# Editing a nanobody against C-terminal processing peptidase-3

Our target is C-terminal processing peptidase-3 from Asticcacaulis, possibly just one domain of it.

Target sequence: MMKSVYGAAAAAAFLTLAVPAFAECDAQQERMVGKAIADSVKADAESVSGPVRKAVVDLDRCEGGSSHFDTQFKVKAALANGKVVWVEGHARGVDDQIDSIQYRQASPELVALVRGTALASR

Starting nanobody, numbered sequentially along the chain: EVQLLESGGGEVQPGGSLRLSCAASGFTFSDYFMSWYRQAPGKQREWVSTIHPSGATLYAESVKGRFTISRDNAKNTLYLQMSSLRAEDTAVYYCATFRITVRGLSITIDRYWGQGTLVTVKP

Predicted starting complex, target first:
Amino acid sequence: MMKSVYGAAAAAAFLTLAVPAFAECDAQQERMVGKAIADSVKADAESVSGPVRKAVVDLDRCEGGSSHFDTQFKVKAALANGKVVWVEGHARGVDDQIDSIQYRQASPELVALVRGTALASR
Amino acid sequence: EVQLLESGGGEVQPGGSLRLSCAASGFTFSDYFMSWYRQAPGKQREWVSTIHPSGATLYAESVKGRFTISRDNAKNTLYLQMSSLRAEDTAVYYCATFRITVRGLSITIDRYWGQGTLVTVKP
Repeated sequence: MMKSVYGAAAAAAFLTLAVPAFAECDAQQERMVGKAIADSVKADAESVSGPVRKAVVDLDRCEGGSSHFDTQFKVKAALANGKVVWVEGHARGVDDQIDSIQYRQASPELVALVRGTALASR
Repeated sequence: EVQLLESGGGEVQPGGSLRLSCAASGFTFSDYFMSWYRQAPGKQREWVSTIHPSGATLYAESVKGRFTISRDNAKNTLYLQMSSLRAEDTAVYYCATFRITVRGLSITIDRYWGQGTLVTVKP
């Protein structure tokens, strides 16, 4: 992933052909994409843990342009029991629609809930 | 191949009820978390409810007390009984499951969605 191979997939041999696909996200795109990612991650976390509050997203290396986006992210949120959880990952999509989302790392409590052991102990 | 097929959507008056079904195939249904999501026009998909392999259930605050998720493992079918419906429940409802791989703190989620069934609650 990394990035950069896709962003630079048209590397030296095709620089002039690949340029229009990606540019740095502008402020409007960052807000739209950030909300989409926060909502999506919130929904995924809720599907495992129940209601989640105050999901906040931080985007890193957001690449955009036309309507496409490719970004790293971190989302932090509060579970109903007050504990704070987080996920870090990567997302791609179009406008506000996420086509691909991957979670590279998550807080230990969220990992335990995903494995089902924390839910069985409830 | 994982397949999820939703049905049971339709038009209903406020305060009414609907029962959604999701027929599942291509995986061992009883081993998987099953969820309902919904997407209203102009919004991202939002989580509605989950039922775990153990039978434990979770609900979004906006639907708690009004919606009931259930599953029939013998029929590979997921259900959502919706009652006391409101205009804000209007959305396309999606059946979903996940294949989740955990390694240390890393989580990989492969998502599988149905095509959705439309629920319209008249204003």

Every structure and outcome here comes from computation, not from experiment.

## CDR2 position 58 and the CDR3 salt bridge

We begin with Leu58Asn/Thr108Val, which is predicted to be damaging relative to the starting nanobody, our baseline. The binder's Leu58, in CDR2, rests against target Gly50, while its Thr108, in CDR3, only grazes target Tyr103. The variant cannot be placed reliably on the target, so we cannot say which edit is responsible, and the baseline stays.

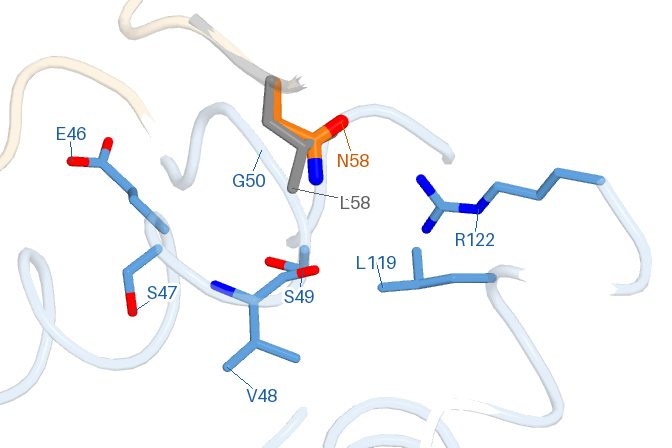
Leu58Asn laid onto the baseline pose near target Ser47 and Gly50, with the old side chain in gray, the new one in orange and target residues in blue. In every panel, a dashed line is a polar contact in that particular model; a bond that most other predictions lack is treated as absent in the text.

With Arg111Phe, the modelled interaction gets weaker. This CDR3 arginine forms a salt bridge with target Asp44 and a hydrogen bond to target Tyr103. The variant's pose is uncertain, but a phenyl ring can supply neither bond, which is the likely cost. We keep the arginine.

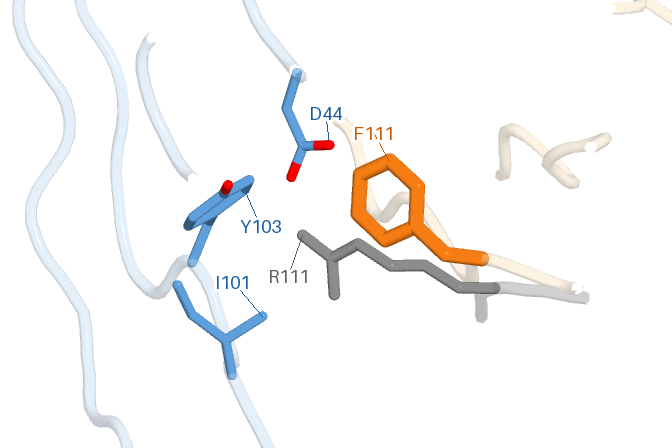
Arg111Phe laid onto the baseline pose, with target Asp44, Ile101 and Tyr103.

Ser35Arg/Leu58Phe is predicted to be severely damaging. In the baseline, Ser35 of CDR1 brushes target Ser47, and the binder's Leu58 meets target Gly50. Both replacements are bulkier, so crowding is possible, though without a dependable structure that remains a guess.

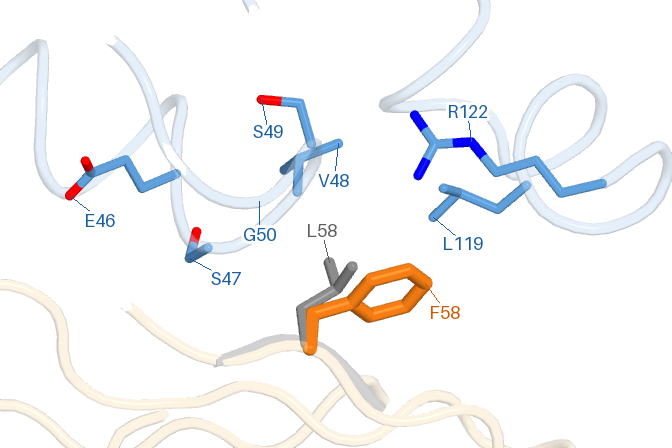
Leu58Phe laid onto the baseline pose, beside the target stretch from Glu46 to Gly50.

Next comes Phe98Tyr/Arg111Gly, and the modelled interaction gets much weaker. Phe98 in CDR3 lightly touches target Asp44 and Ser47, and we have no trustworthy view of where a tyrosine would sit. Glycine cannot make the salt bridge to target Asp44, a loss that fits the Arg111Phe result, although the tyrosine may add its own cost.

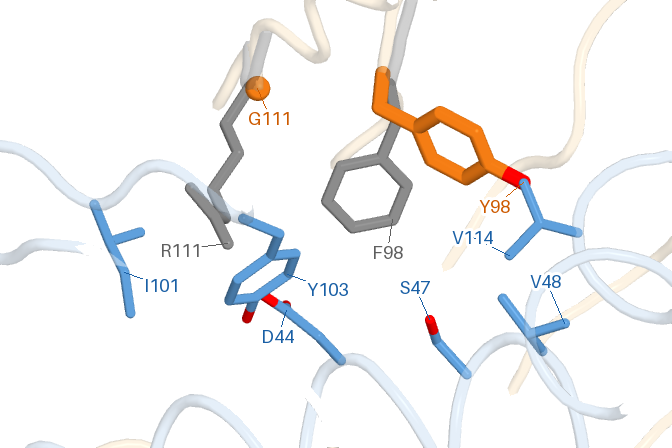
Phe98Tyr/Arg111Gly laid onto the baseline pose, near target Asp44, Ser47 and Tyr103.

Leu58Asn/Thr101Asn is predicted to be advantageous, and both edits enter the baseline. Where the leucine met target Gly50, the binder's Asn58 lies against target Glu46 and Ser47, polar neighbours that may suit an amide. Binder position 101, in CDR3, has no lasting target contact before or after. Notice that Leu58Asn has now appeared in both a loss and a gain. The accompanying edit evidently matters, and we cannot credit either asparagine alone.

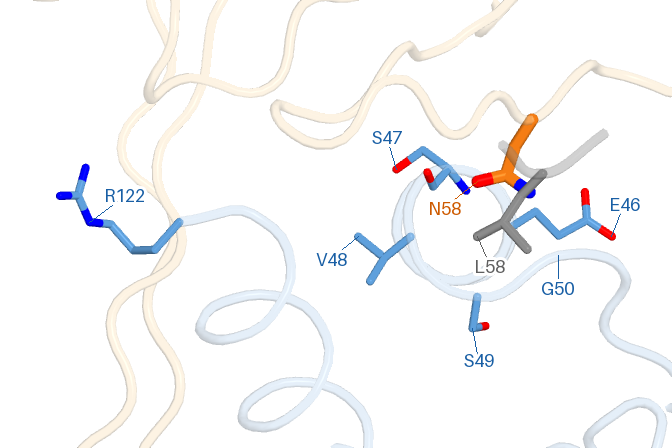
Leu58Asn beside target Glu46, Ser47 and Gly50.

## The loops around target Val48 and the C-terminal stretch

Against this new baseline, Asp31Trp/Arg103Trp makes the modelled interaction far weaker. The binder's Asp31, in CDR1, has no steady partner, and its Arg103, in CDR3, just skims target Arg115. Two charged side chains become large aromatics and no reliable pose emerges, but these sparse contacts do not explain the loss.

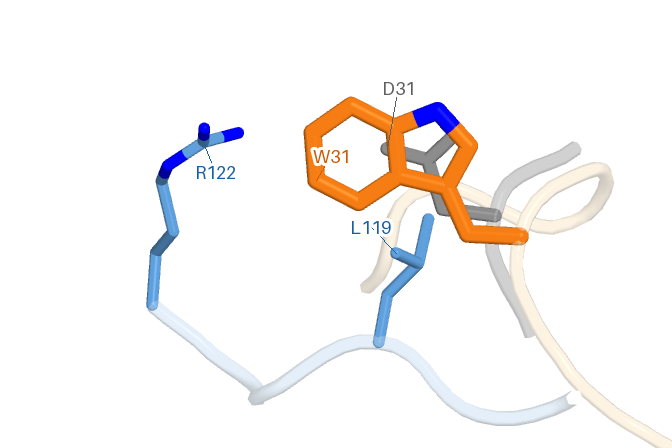
Asp31Trp with target Leu119 and Arg122.

Phe98Ile/Val102Ile is predicted to be highly damaging. In the current baseline, the binder's Phe98 sits against target Val48, and its Val102 against target Arg115. Both CDR3 edits preserve hydrophobicity while changing shape, which suggests that shape matters here. The variant's own contacts cannot be established.

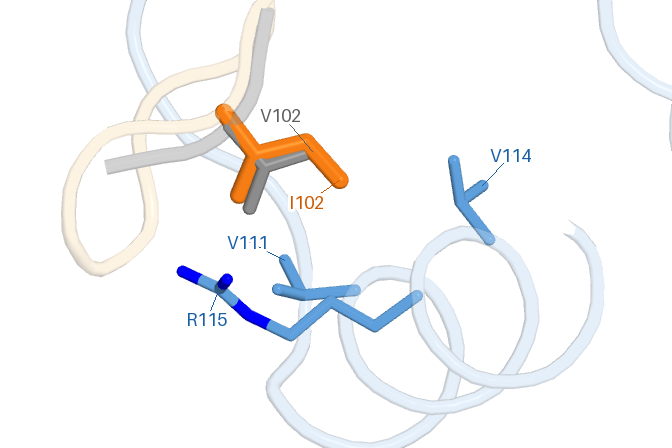
Val102Ile with target Val111, Val114 and Arg115.

For Pro53Leu/Phe98Gln, the modelled interaction weakens sharply. Pro53 in CDR2 makes no consistent target contact, though proline can constrain a loop. Glutamine replaces the ring beside target Val48 with a flexible polar chain. Either could hurt, and the placement is too doubtful to tell them apart.

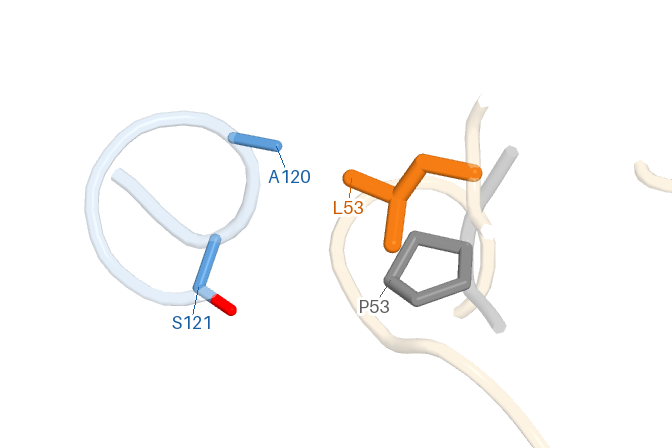
Pro53Leu with target Ala120 and Ser121.

## Target Asp44 and the surface around Ser47

Val102Ala/Arg111Lys is predicted to be damaging. The alanine loses valine's contact with target Arg115, while the lysine lies against target Asp44 and keeps the salt bridge. The whole pose also shifts. Framework Tyr37 gains contact with target Ala43 and Ser47, including a hydrogen bond to the serine. Meanwhile the binder's His52 lets go of target Ser47 and Val48, and its Asn58 leaves Ser47 too. So retaining the positive charge is not enough to make this pair tolerated.

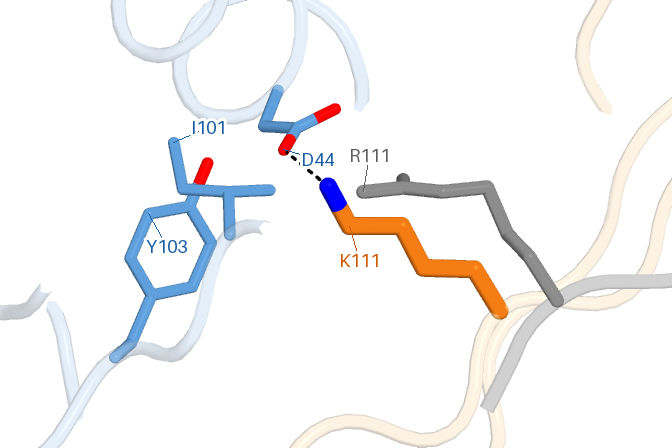
Arg111Lys with target Asp44, Ile101 and Tyr103.

With His52Val/Ile100Thr, the modelled interaction gets much weaker. His52 in CDR2 hydrogen-bonds to the backbone of target Ser47 and touches target Val48, while Ile100 in CDR3 leans on target Val114. Valine's side chain cannot make that bond, and threonine is a smaller, more polar partner for a hydrophobic surface. With no credible pose, we cannot tell which change matters.

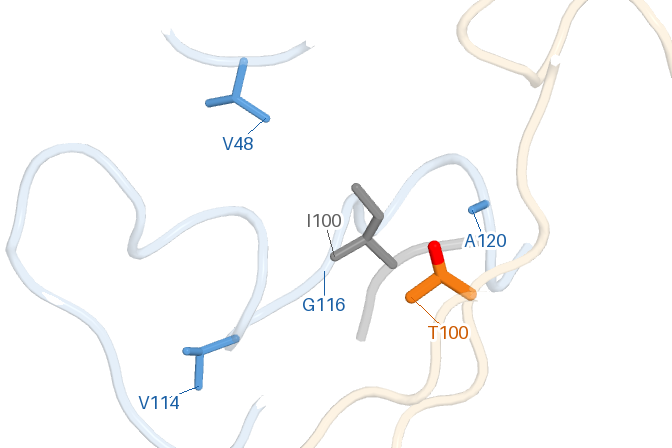
Ile100Thr with target Val48, Val114, Gly116 and Ala120.

Asp31Lys/Ser54Asp is predicted to be strongly damaging. Neither binder residue, in CDR1 and CDR2 respectively, steadily touches the target in the baseline, and the variant's position is unresolved. The edits rearrange charge on the loops, but the contacts offer no explanation.

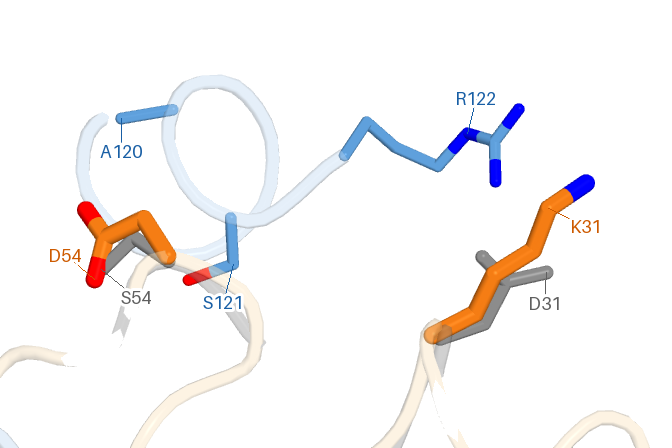
Asp31Lys/Ser54Asp laid onto the baseline pose, near target Ala120, Ser121 and Arg122.

Now take Phe98Ile by itself: the modelled interaction becomes far weaker. The ring's contact with target Val48 gives way to a glancing touch on target Ser47, and the binder's Asn58 loses its own contact with that serine. This single edit lets us assign the cost to position 98. A reasonable inference is that the shorter, branched isoleucine cannot fill the space of the flat ring, which could also account for the Phe98Ile/Val102Ile result.

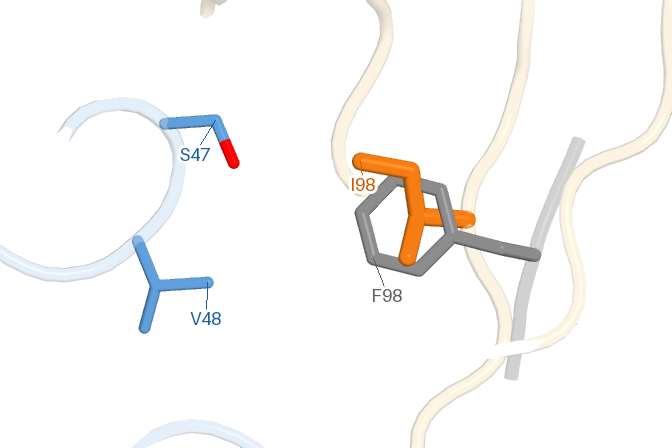
Phe98Ile with target Ser47 and Val48.

His52Phe/Asn58Val is predicted to be very damaging, leaving the baseline unchanged. The binder's His52 engages target Ser47 and Val48, and its Asn58 meets target Glu46 and Ser47. Making both CDR2 side chains nonpolar at once may suit this partly polar patch poorly, but we lack a reliable structure to check that.

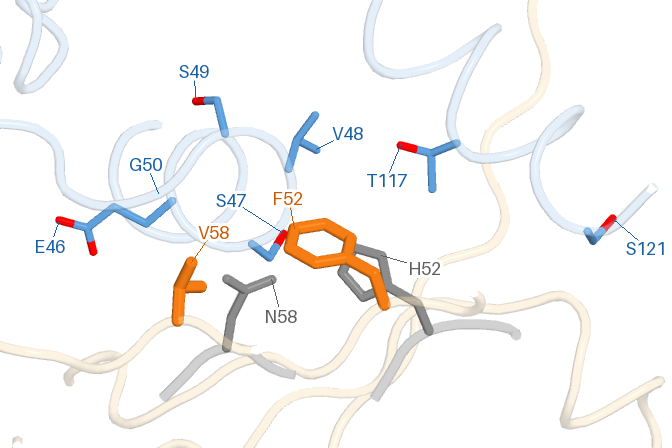
His52Phe/Asn58Val near target Glu46, Ser47, Val48 and Thr117.

## CDR3 beside target Tyr103

With Ile109Leu, the modelled interaction gets stronger, and the leucine joins the baseline. This CDR3 position lies against target Tyr103 both before and after, so the contacts alone do not explain the gain. The two side chains are isomers, and moving the branch away from the backbone may allow an easier fit against the ring.

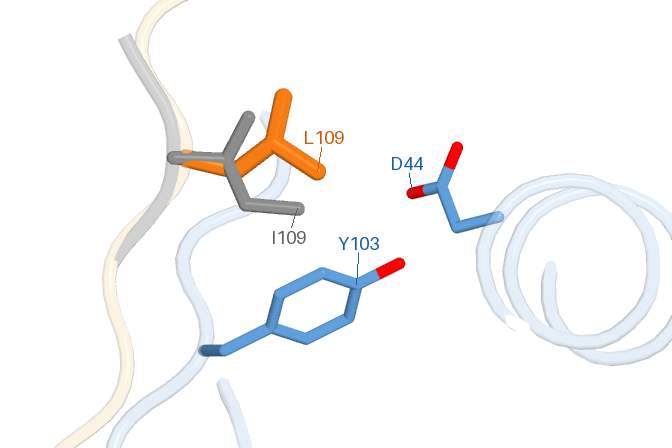
Ile109Leu with target Asp44 and Tyr103.

His52Leu/Leu109Trp is predicted to be highly advantageous, and we carry both edits forward. The tryptophan keeps the contact with target Tyr103 and also reaches target Asp44, Val48 and Val114. The binder's Leu52 gives up the histidine's hydrogen bond to target Ser47 and its contact with Val48, meeting target Thr117 instead. That bond is therefore dispensable, at least in this setting.

Elsewhere, framework Tyr37 gains contact with target Ala43 and a hydrogen bond to its backbone, and framework Gln44 reaches target Ala36. The binder's Pro53, Asn58 and Phe98 lose their contacts with target Leu119, Ser47 and Val48, respectively. Plausibly, the broad indole spans the target's strand and neighbouring helices as leucine could not. The edits arrive together, however, so the credit belongs to the pair.

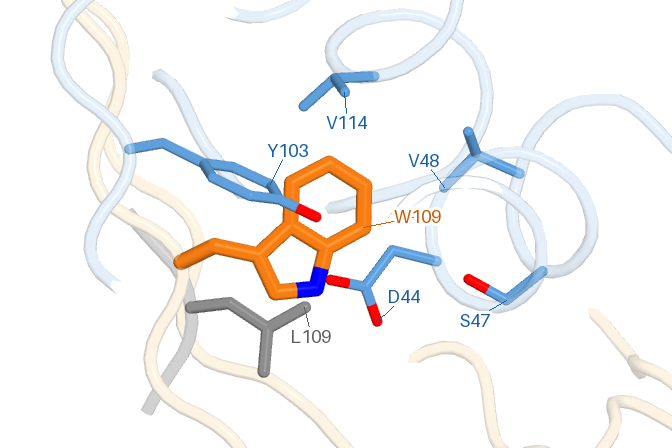
Leu109Trp among target Asp44, Ser47, Val48, Tyr103 and Val114.

## The whole interface

That last variant is the best overall. It differs from the start by His52Leu/Leu58Asn/Thr101Asn/Ile109Trp, its modelled interaction is far stronger, and its interface is predicted with confidence.

Final nanobody: EVQLLESGGGEVQPGGSLRLSCAASGFTFSDYFMSWYRQAPGKQREWVSTILPSGATNYAESVKGRFTISRDNAKNTLYLQMSSLRAEDTAVYYCATFRINVRGLSITWDRYWGQGTLVTVKP

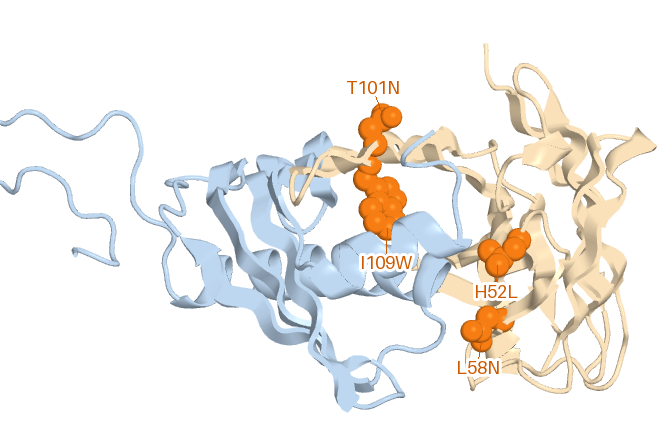
The whole final complex, with the target in pale blue, the binder in pale orange and side chains that differ from the start as orange spheres.

So what does this target want from a binder? The predictions favor a largely hydrophobic CDR3 with one charged anchor: arginine at 111, which pairs with target Asp44 and hydrogen-bonds to target Tyr103 and the backbone of target Ile101. They favor a large aromatic at 109, covering target Val48, Tyr103 and Val114, in combination with leucine at 52. The binder's aliphatic Ile100 and Val102 meet target Val114 and Val111, while its Leu105 and Ile107, never edited, form backbone hydrogen bonds with target Ala106 and Arg104.

Around that core, the favored design has a small polar residue, asparagine, at 58, introduced together with asparagine at 101. Framework Tyr37, Gln44 and Trp47, with Thr50 of CDR2, line the target helix from Ala36 to Ser47, and Phe33 of CDR1 covers target Val48, Thr117 and Ala118. No alternatives are tested at those framework sites, Thr50 or Phe33.

The predictions argue against replacing the binder's Arg111 or Phe98, since every variant that does so fares worse, although Phe98 no longer rests against target Val48 in the final model. They also disfavor the tested pairs that add bulk or rearrange charge at loop positions with little target contact. A residue that hardly meets the target is not necessarily free to change.